# Nanobody replacements at an ester cyclase interface

The target was an ester cyclase from Pseudomonadota.

Target sequence: MSQPGNATANSHRALIQQAFALQNAHEADALAALHAPDSVFQDIPLQAFPNGHEEMKTLWRDTWASLSNFTMDPDFIIADETGGAASFTMSGTHTGDFPGYPATGNTFSLKGASVIRIVDGKIVEWIDYWSTGDLEQQLQAR

Starting nanobody, numbered sequentially along the chain: EVQLVESGGGVVQPGGSLRLSCVASRINFKNYVMAWYRQTPGNQRDWLATIRVDGTTRYADSVKGRFTVSRDNAKNTVYLQMNSLRPEDTALYYCRDLYFDYWGQGTLVTVSS

Modelled complex:
């Protein structure tokens, strides 16, 4: 029988894992449903700060359209009663016009991290960190 | 609900200059990455310039050195200064929010002798 803190941490880890699975299934509506209505999503390297679920879904859908087979595969997830963090490998093929970057056809694979807050079983904050320099170098690879 | 309105287009001779403006309403403008695109008839819209939340900029090779993007967050406005204009710069020019698919209606720039 788990203690209350352990049961909450386990449920938060499972929620974070579910969010990555929905991200990788490219299911925008289902992923947004894991977020509270006023959830904060931020992609720090892009400076993409969507306001509300519709902007979040637009950002996700446009990313998936521009980057074929885009995935963010978690390598490590930790969680506690307030939320969690994950490291991931994100990868894809640059087959569409990514904003400001005409398609190159090149593949990429790079590391990143997410920091997540969870309240009452809903994501209230999801912040992604990675390197635009690493991406740009791989998209220009020779 | 979000509105982006471009202005400043017109007819100019080769070698001339124009300054385009784009006024945003009903968004928290300072938190959006803004961009300029242009389109000729029958073609897709081409990216020209981006200005980020922190004020850093990127340019397409075709306009680098001739065009400058800037923003004035107090006026909810992004600008495109276009210098050394060429006939191939003739197009409908659009501003947009880069990530969330808000577009203006465009302003026409014609470069002809």
């Amino acid at each position: 029988m788990s203690q209350p803190g352990n049961a909450t941490a386990n449920s938060h880890r499972a929620l974070i894992q579910q969010a990555f699975a929905l991200q990788n299934a490219h299911e925008a509506d289902a992923l947004a449903a894991l977020h509270a209505p006023d959830s904060v999503f931020q992609d720090i390297p892009l400076q993409a700060f969507p306001n509300g679920h519709e902007e979040m879904k637009t950002l996700w859908r446009d990313t998936w359209a521009s980057l074929s087979n885009f995935t963010m595969d978690p390598d490590f997830i930790i969680a506690d009663e307030t939320g969690g963090a994950a490291s991931f490998t994100m990868s894809g093929t640059h087959t569409g016009d990514f904003p400001g970057y005409p398609a190159t056809g090149n593949t990429f694979s790079l590391k990143g991290a997410s920091v997540i807050r969870i309240v009452d079983g809903k994501i209230v904050e999801w912040i992604d960190y990675w390197s635009t320099g690493d991406l740009e170098q791989q998209l220009q690879a020779r | 609900e979000v509105q982006l309105v471009e202005s400043g287009g017109g007819v100019v001779q080769p070698g001339g200059s124009l300054r385009l403006s784009c006024v945003a309403s009903r968004i928290n403008f300072k938190n959006y990455v803004m961009a300029w695109y242009r389109q000729t008839p029958g073609n897709q819209r081409d990216w020209l310039a981006t200005i980020r939340v922190d004020g850093t900029t990127r340019y397409a090779d075709s306009v680098k050195g001739r065009f400058t993007v800037s923003r004035d967050n107090a006026k909810n406005t992004v600008y495109l200064q276009m210098n050394s204009l060429r006939p191939e710069d003739t197009a409908l020019y659009y501003c947009r929010d880069l990530y969330f698919d808000y577009w203006g209606q465009g302003t026409l720039v014609t470069v002809s002798s």

All structures and binding outcomes here are predictions drawn from a modeled interface, not measurements.

## CDR1 beside the target's Glu55 and Phe49

With Y32N, the complex was predicted to be less stable than with the starting design, which remained the incumbent. Tyr32 in CDR1 had hydrogen-bonded to the target's Glu55 and lain against it. Asparagine, probably too short to reach, made no lasting contact, and the binder's Phe100 and Tyr102 also lost some packing.

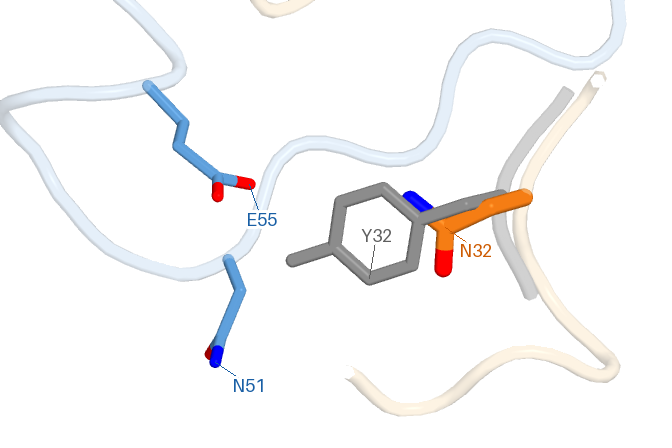
Y32N near target Asn51 and Glu55, with the old side chain gray, the new one orange and target residues blue. Only one of the repeated predictions is pictured each time, with dashes for its possible hydrogen bonds; only those that persist from model to model count as bonds in the text.

The N31M form performed better than the incumbent in the prediction and took its place. Asn31 in CDR1 had only grazed the target's Gln47 and Phe49. Methionine settled against Phe49, whose aromatic ring plausibly suited a flexible, nonpolar partner.

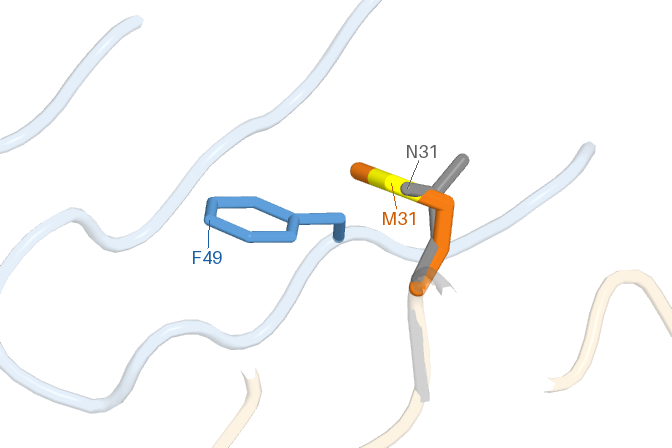
N31M beside target Phe49.

## CDR3 and CDR2 along the target's helices and loops

Candidate R58S+L98R+Y99F+F100Y showed a large loss in predicted affinity and could not be placed reliably on the target. In the incumbent, Arg58 and Tyr99 had hydrogen-bonded to the target backbone at Gly100 and Leu46 respectively, while Leu98 lay against target Pro99. Disturbing these contacts may have mattered, but no single replacement could be blamed.

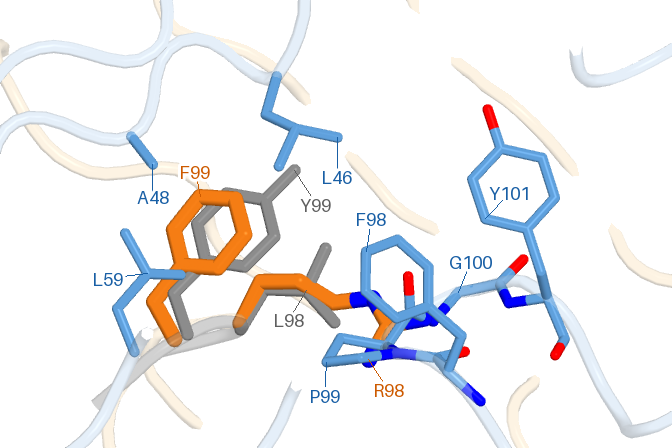
Y99F and L98R laid onto the earlier pose, near target Leu46, Leu59 and Pro99.

With M31H+L98N+Y99M+F100H, the target was expected to be held far more weakly. The binder's His31 gained a hydrogen bond to the target's Phe49 backbone, and His100 gained one to Glu55. However, CDR3 lost its bond to target Leu46, the packing of Leu98 and Phe100, and Tyr102's hold on target Glu55. The new polar contacts apparently could not compensate.

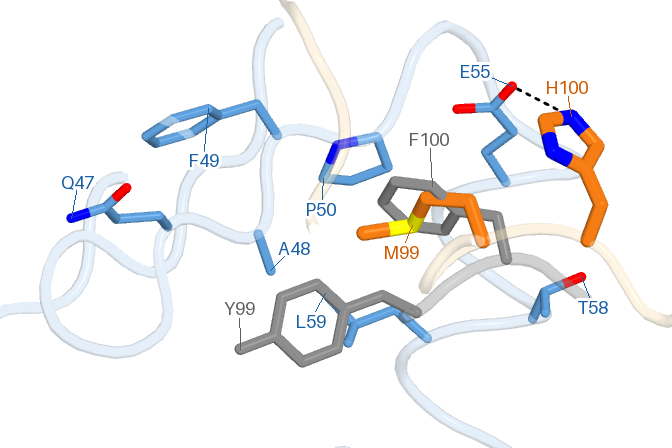
Y99M and F100H among target Ala48, Pro50, Glu55 and Leu59.

Modeling placed D101G far below the incumbent. Asp101 in CDR3 had only brushed the target's Thr58 and Asp62, so its contacts did not explain why the candidate lacked a credible binding orientation. Glycine may have made the loop too flexible.

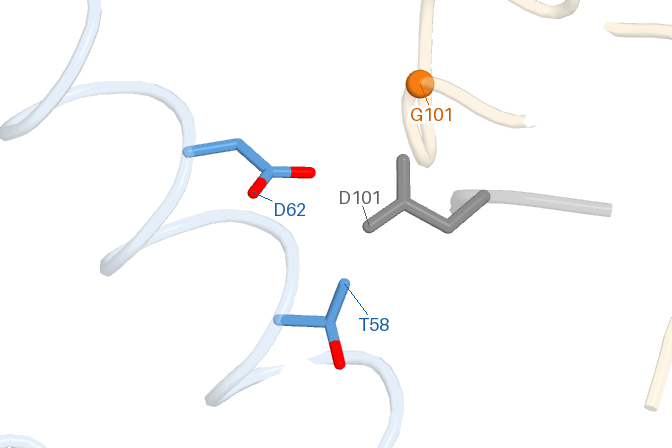
D101G near target Thr58 and Asp62.

Once T50M was in the sequence, predicted affinity was much lower. Thr50 in CDR2 had scarcely reached the target's Gly100, and the methionine form had no dependable placement. So marginal a contact left the loss unexplained.

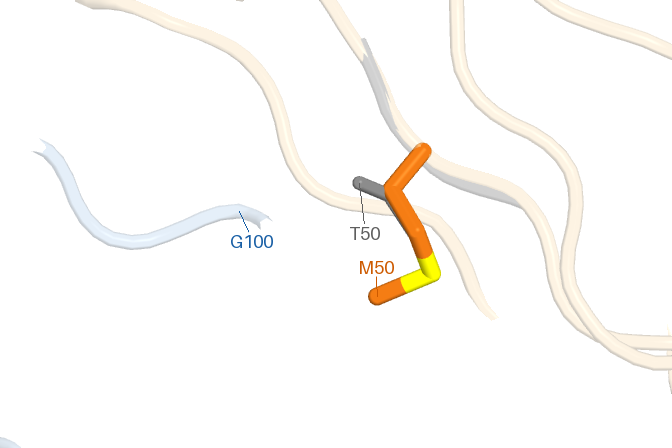
T50M laid onto the earlier pose, beside target Gly100.

When the binder acquired Y99Q, the modeled complex became far less stable and its arrangement uncertain. Tyr99 in CDR3 had nestled among the target's Leu46, Ala48, Leu59 and Pro99 while hydrogen-bonding to the Leu46 backbone. Glutamine can also donate a hydrogen bond, but probably could not fill this nonpolar site as a ring did.

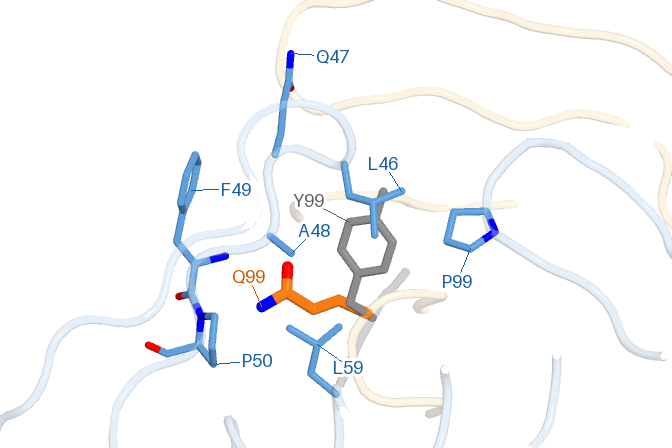
Y99Q among target Leu46, Ala48, Leu59 and Pro99.

## The target's Leu46–Pro50 and Phe98–Tyr101 stretches

The R52M+L98A form was predicted to outperform the incumbent and was carried forward. In CDR2, Met52 gave up arginine's hydrogen bond to the target's Pro45 backbone, but rested against Leu46 as well as Gln47. In CDR3, the smaller Ala98 still reached target Pro99. Either added nonpolar contact or reduced crowding could have helped.

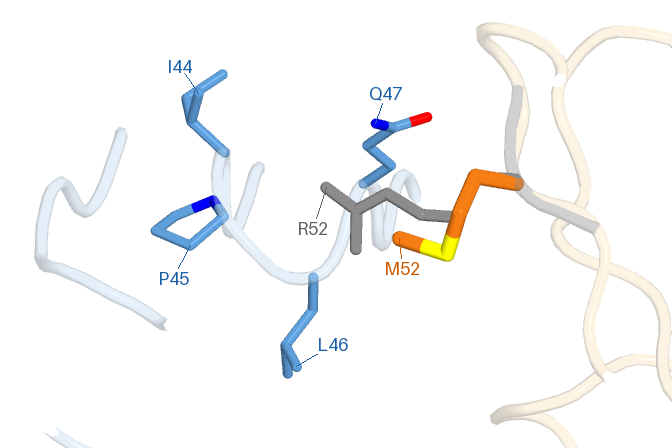
R52M beside target Pro45, Leu46 and Gln47.

Candidate R58L+D101R showed a steep drop in computed affinity, with no trustworthy bound structure. Leucine could not supply the hydrogen bond from the binder's Arg58 to the target's Gly100 backbone. Arg101 also reversed a CDR3 charge near target Thr58, and the two effects could not be separated.

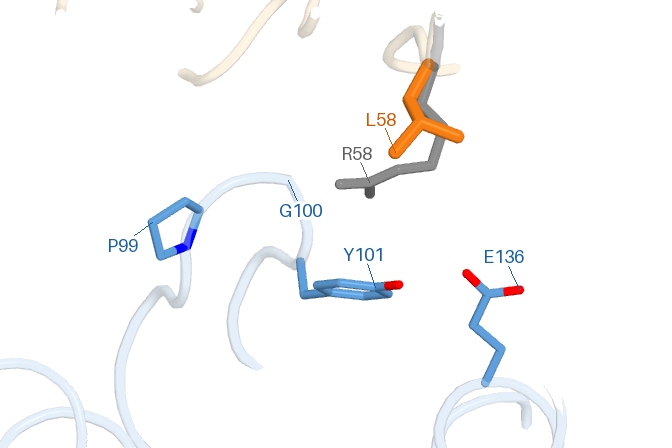
R58L laid onto the earlier pose, near target Gly100, Tyr101 and Glu136.

With V33E+M52Y+V53I+F100M, the predicted hold on the target was far weaker, and no convincing orientation emerged. The binder's Val33, Met52 and Val53 had all packed around target Gln47, and its Phe100 against target Pro50, Glu55 and Leu59. Charge and bulk in the first cluster, or loss of the ring in the second, may have spoiled the fit.

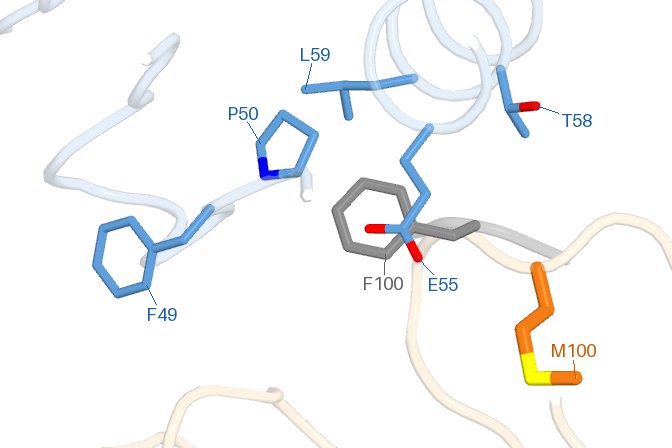
F100M laid onto the earlier pose, near target Pro50, Glu55 and Leu59.

The prediction for D54R+Y99W put it well below the incumbent. The binder's Trp99 kept tyrosine's contacts and added target Phe98. In CDR2, Arg54 retained the backbone hydrogen bond to target Gln47 but lost aspartate's side-chain bond and packing. That loss was a plausible cause, although tryptophan's bulk could also have contributed.

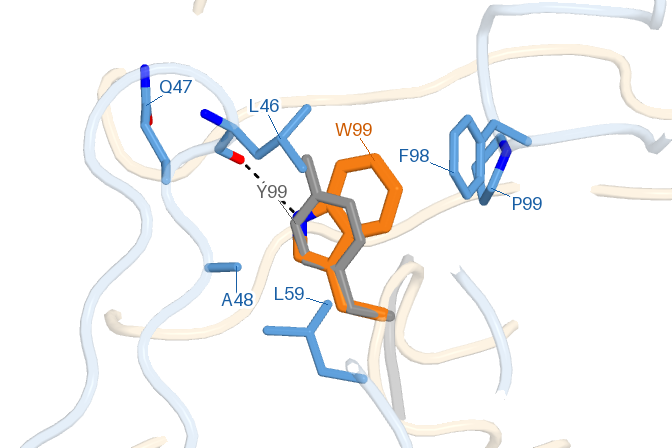
Y99W among target Leu46, Leu59, Phe98 and Pro99.

Once R26K+T50M+R58K+F100Y was in place, predicted affinity was higher, and this candidate became the incumbent. The binder's Lys58 traded the hydrogen bond to target Gly100 for a salt bridge with Glu136. Its Tyr100 kept the ring's packing and added a hydrogen bond to the target's Phe49 backbone. Either could have helped, whereas Lys26 made no persistent contact and Met50 only skimmed the target.

Elsewhere, the binder's Tyr99 exchanged target Pro99 for Phe98, and its Asp101 approached the like-charged target Asp62. T50M had been very costly alone, so its effect probably depended on the surrounding sequence.

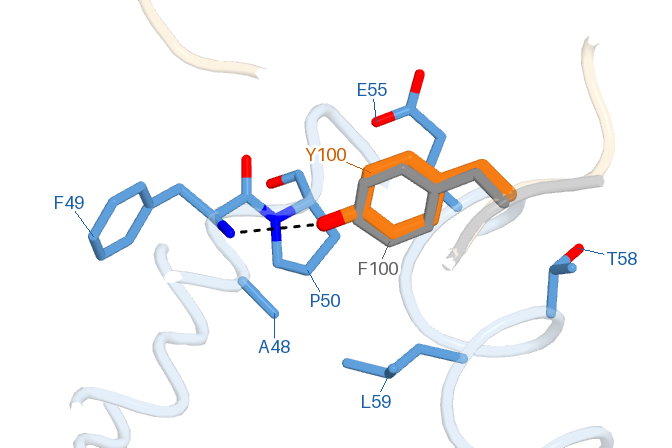
F100Y beside target Phe49, Pro50, Glu55 and Leu59.

## Around the target's Glu55 and Gln47

With Y102H, the complex was predicted to be about as stable as before, and the incumbent stayed. His102 in CDR3 still leaned on target Glu55 but lacked tyrosine's hydrogen bond, suggesting that this bond was dispensable. The binder's Asp97 also came near the like-charged Glu55, and contact with target Pro99 passed from binder Ala98 to Tyr99.

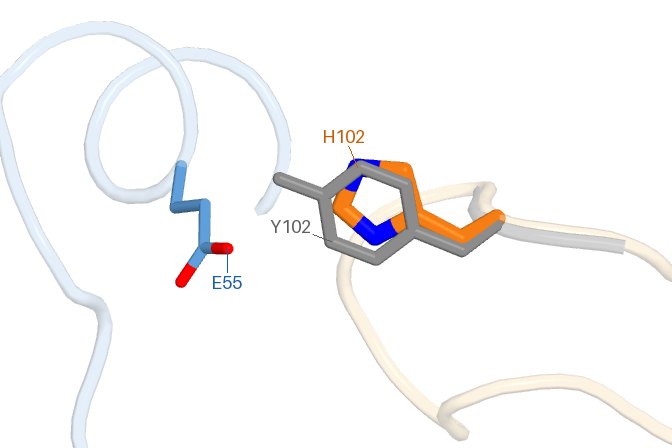
Y102H beside target Glu55.

The D54L form performed far worse than the incumbent in the model. The binder's Leu54 preserved the backbone hydrogen bond and packing with target Gln47, but could not make aspartate's side-chain bond. This single replacement strengthened the inference from D54R that Gln47 favored a hydrogen-bond acceptor here.

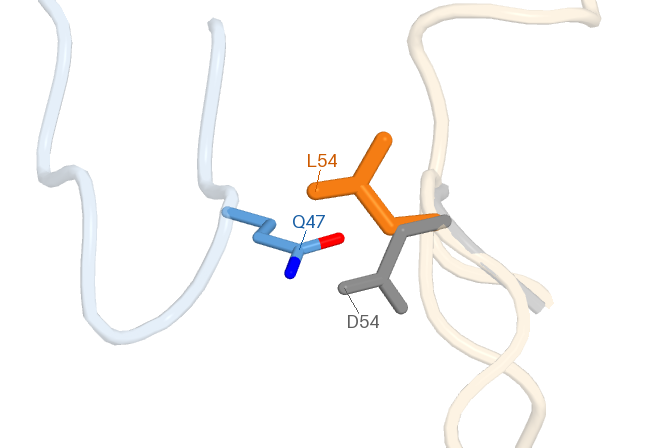
D54L beside target Gln47.

Candidate Y32H+M52Q brought a large loss in expected affinity. The binder's His32 hardly reached target Glu55, echoing Y32N. Its Gln52 gained a hydrogen bond to target Gln47 but let go of Leu46. The new bond apparently did not offset the contacts lost at the two positions.

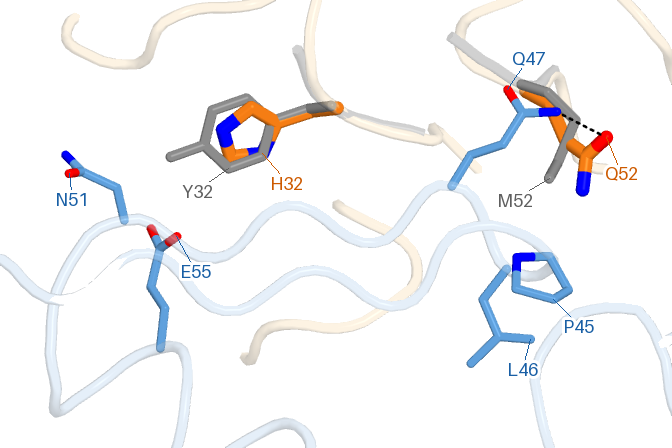
M52Q and Y32H near target Leu46, Gln47 and Glu55.

## CDR3 between the target's Leu46 and Phe98

With T56I+Y99L, the target was predicted to be held much more weakly. The binder's Leu99 still touched target Ala48 and Leu59 but lost Phe98 and Leu46, including the backbone hydrogen bond. New packing by binder Trp47 and Met50 did not rescue it. Thr56 in CDR2 had made only a glancing contact, so Y99L was the likelier cause, though it was not tested alone.

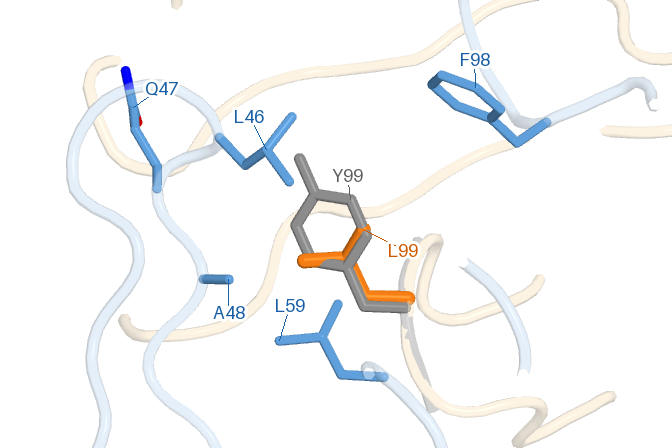
Y99L among target Leu46, Ala48, Leu59 and Phe98.

Modeling ranked A98F far below the incumbent. The binder's Phe98 met target Pro99 just as alanine had, but other binder residues lost target partners: Val33 lost Gln47, Met52 lost Leu46, and Lys58 lost its salt bridge to Glu136. The large ring probably pushed the nanobody out of position.

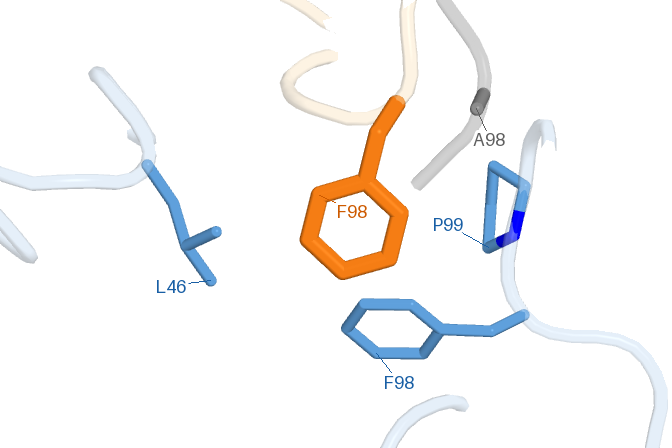
A98F near target Leu46, Phe98 and Pro99, with the old binder laid onto the new pose.

Once Y32F+Y99N was introduced, computed affinity was far lower, and the binding geometry was unresolved. The binder's Phe32 lacked the hydroxyl for bonding to target Glu55, and its Asn99 lacked the ring that had spanned target Leu46, Ala48, Leu59 and Phe98. Either or both could have caused the drop.

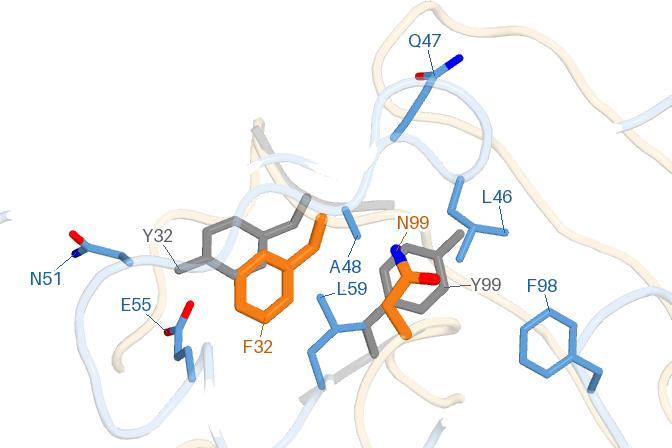
Y99N and Y32F near target Leu46, Glu55, Leu59 and Phe98.

## The interface as a whole

The best design carried R26K+N31M+T50M+R52M+R58K+L98A+F100Y. It was predicted to bind far better than the start, and its interface was modeled with confidence.

Final sequence: EVQLVESGGGVVQPGGSLRLSCVASKINFKMYVMAWYRQTPGNQRDWLAMIMVDGTTKYADSVKGRFTVSRDNAKNTVYLQMNSLRPEDTALYYCRDAYYDYWGQGTLVTVSS

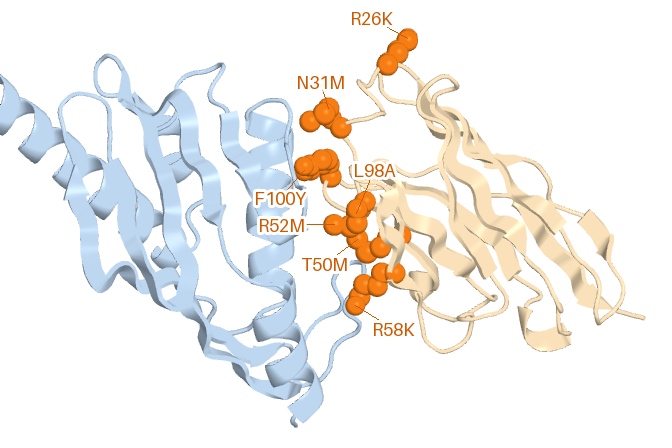
The final complex, with the target pale blue, the binder pale orange and side chains that differ from the start as orange spheres.

The predictions favored tyrosines that combined packing with a hydrogen bond: binder Tyr32 with target Glu55, Tyr99 with the target's Leu46 backbone, and Tyr100 with its Phe49 backbone. Around target Gln47, they favored the binder's Asp54 alongside Val33 and Val53. Binder Met31 suited target Phe49, while the evidence for a nonpolar Met52, a small Ala98, Tyr100 and a positive Lys58 near target Glu136 came from combined replacements.

They argued against a bulky ring at binder position 98, shorter polar residues at 32, loss of the acceptor at 54, and glycine at 101. Every candidate that replaced Tyr99 was predicted to bind far worse, whereas position 102 tolerated histidine.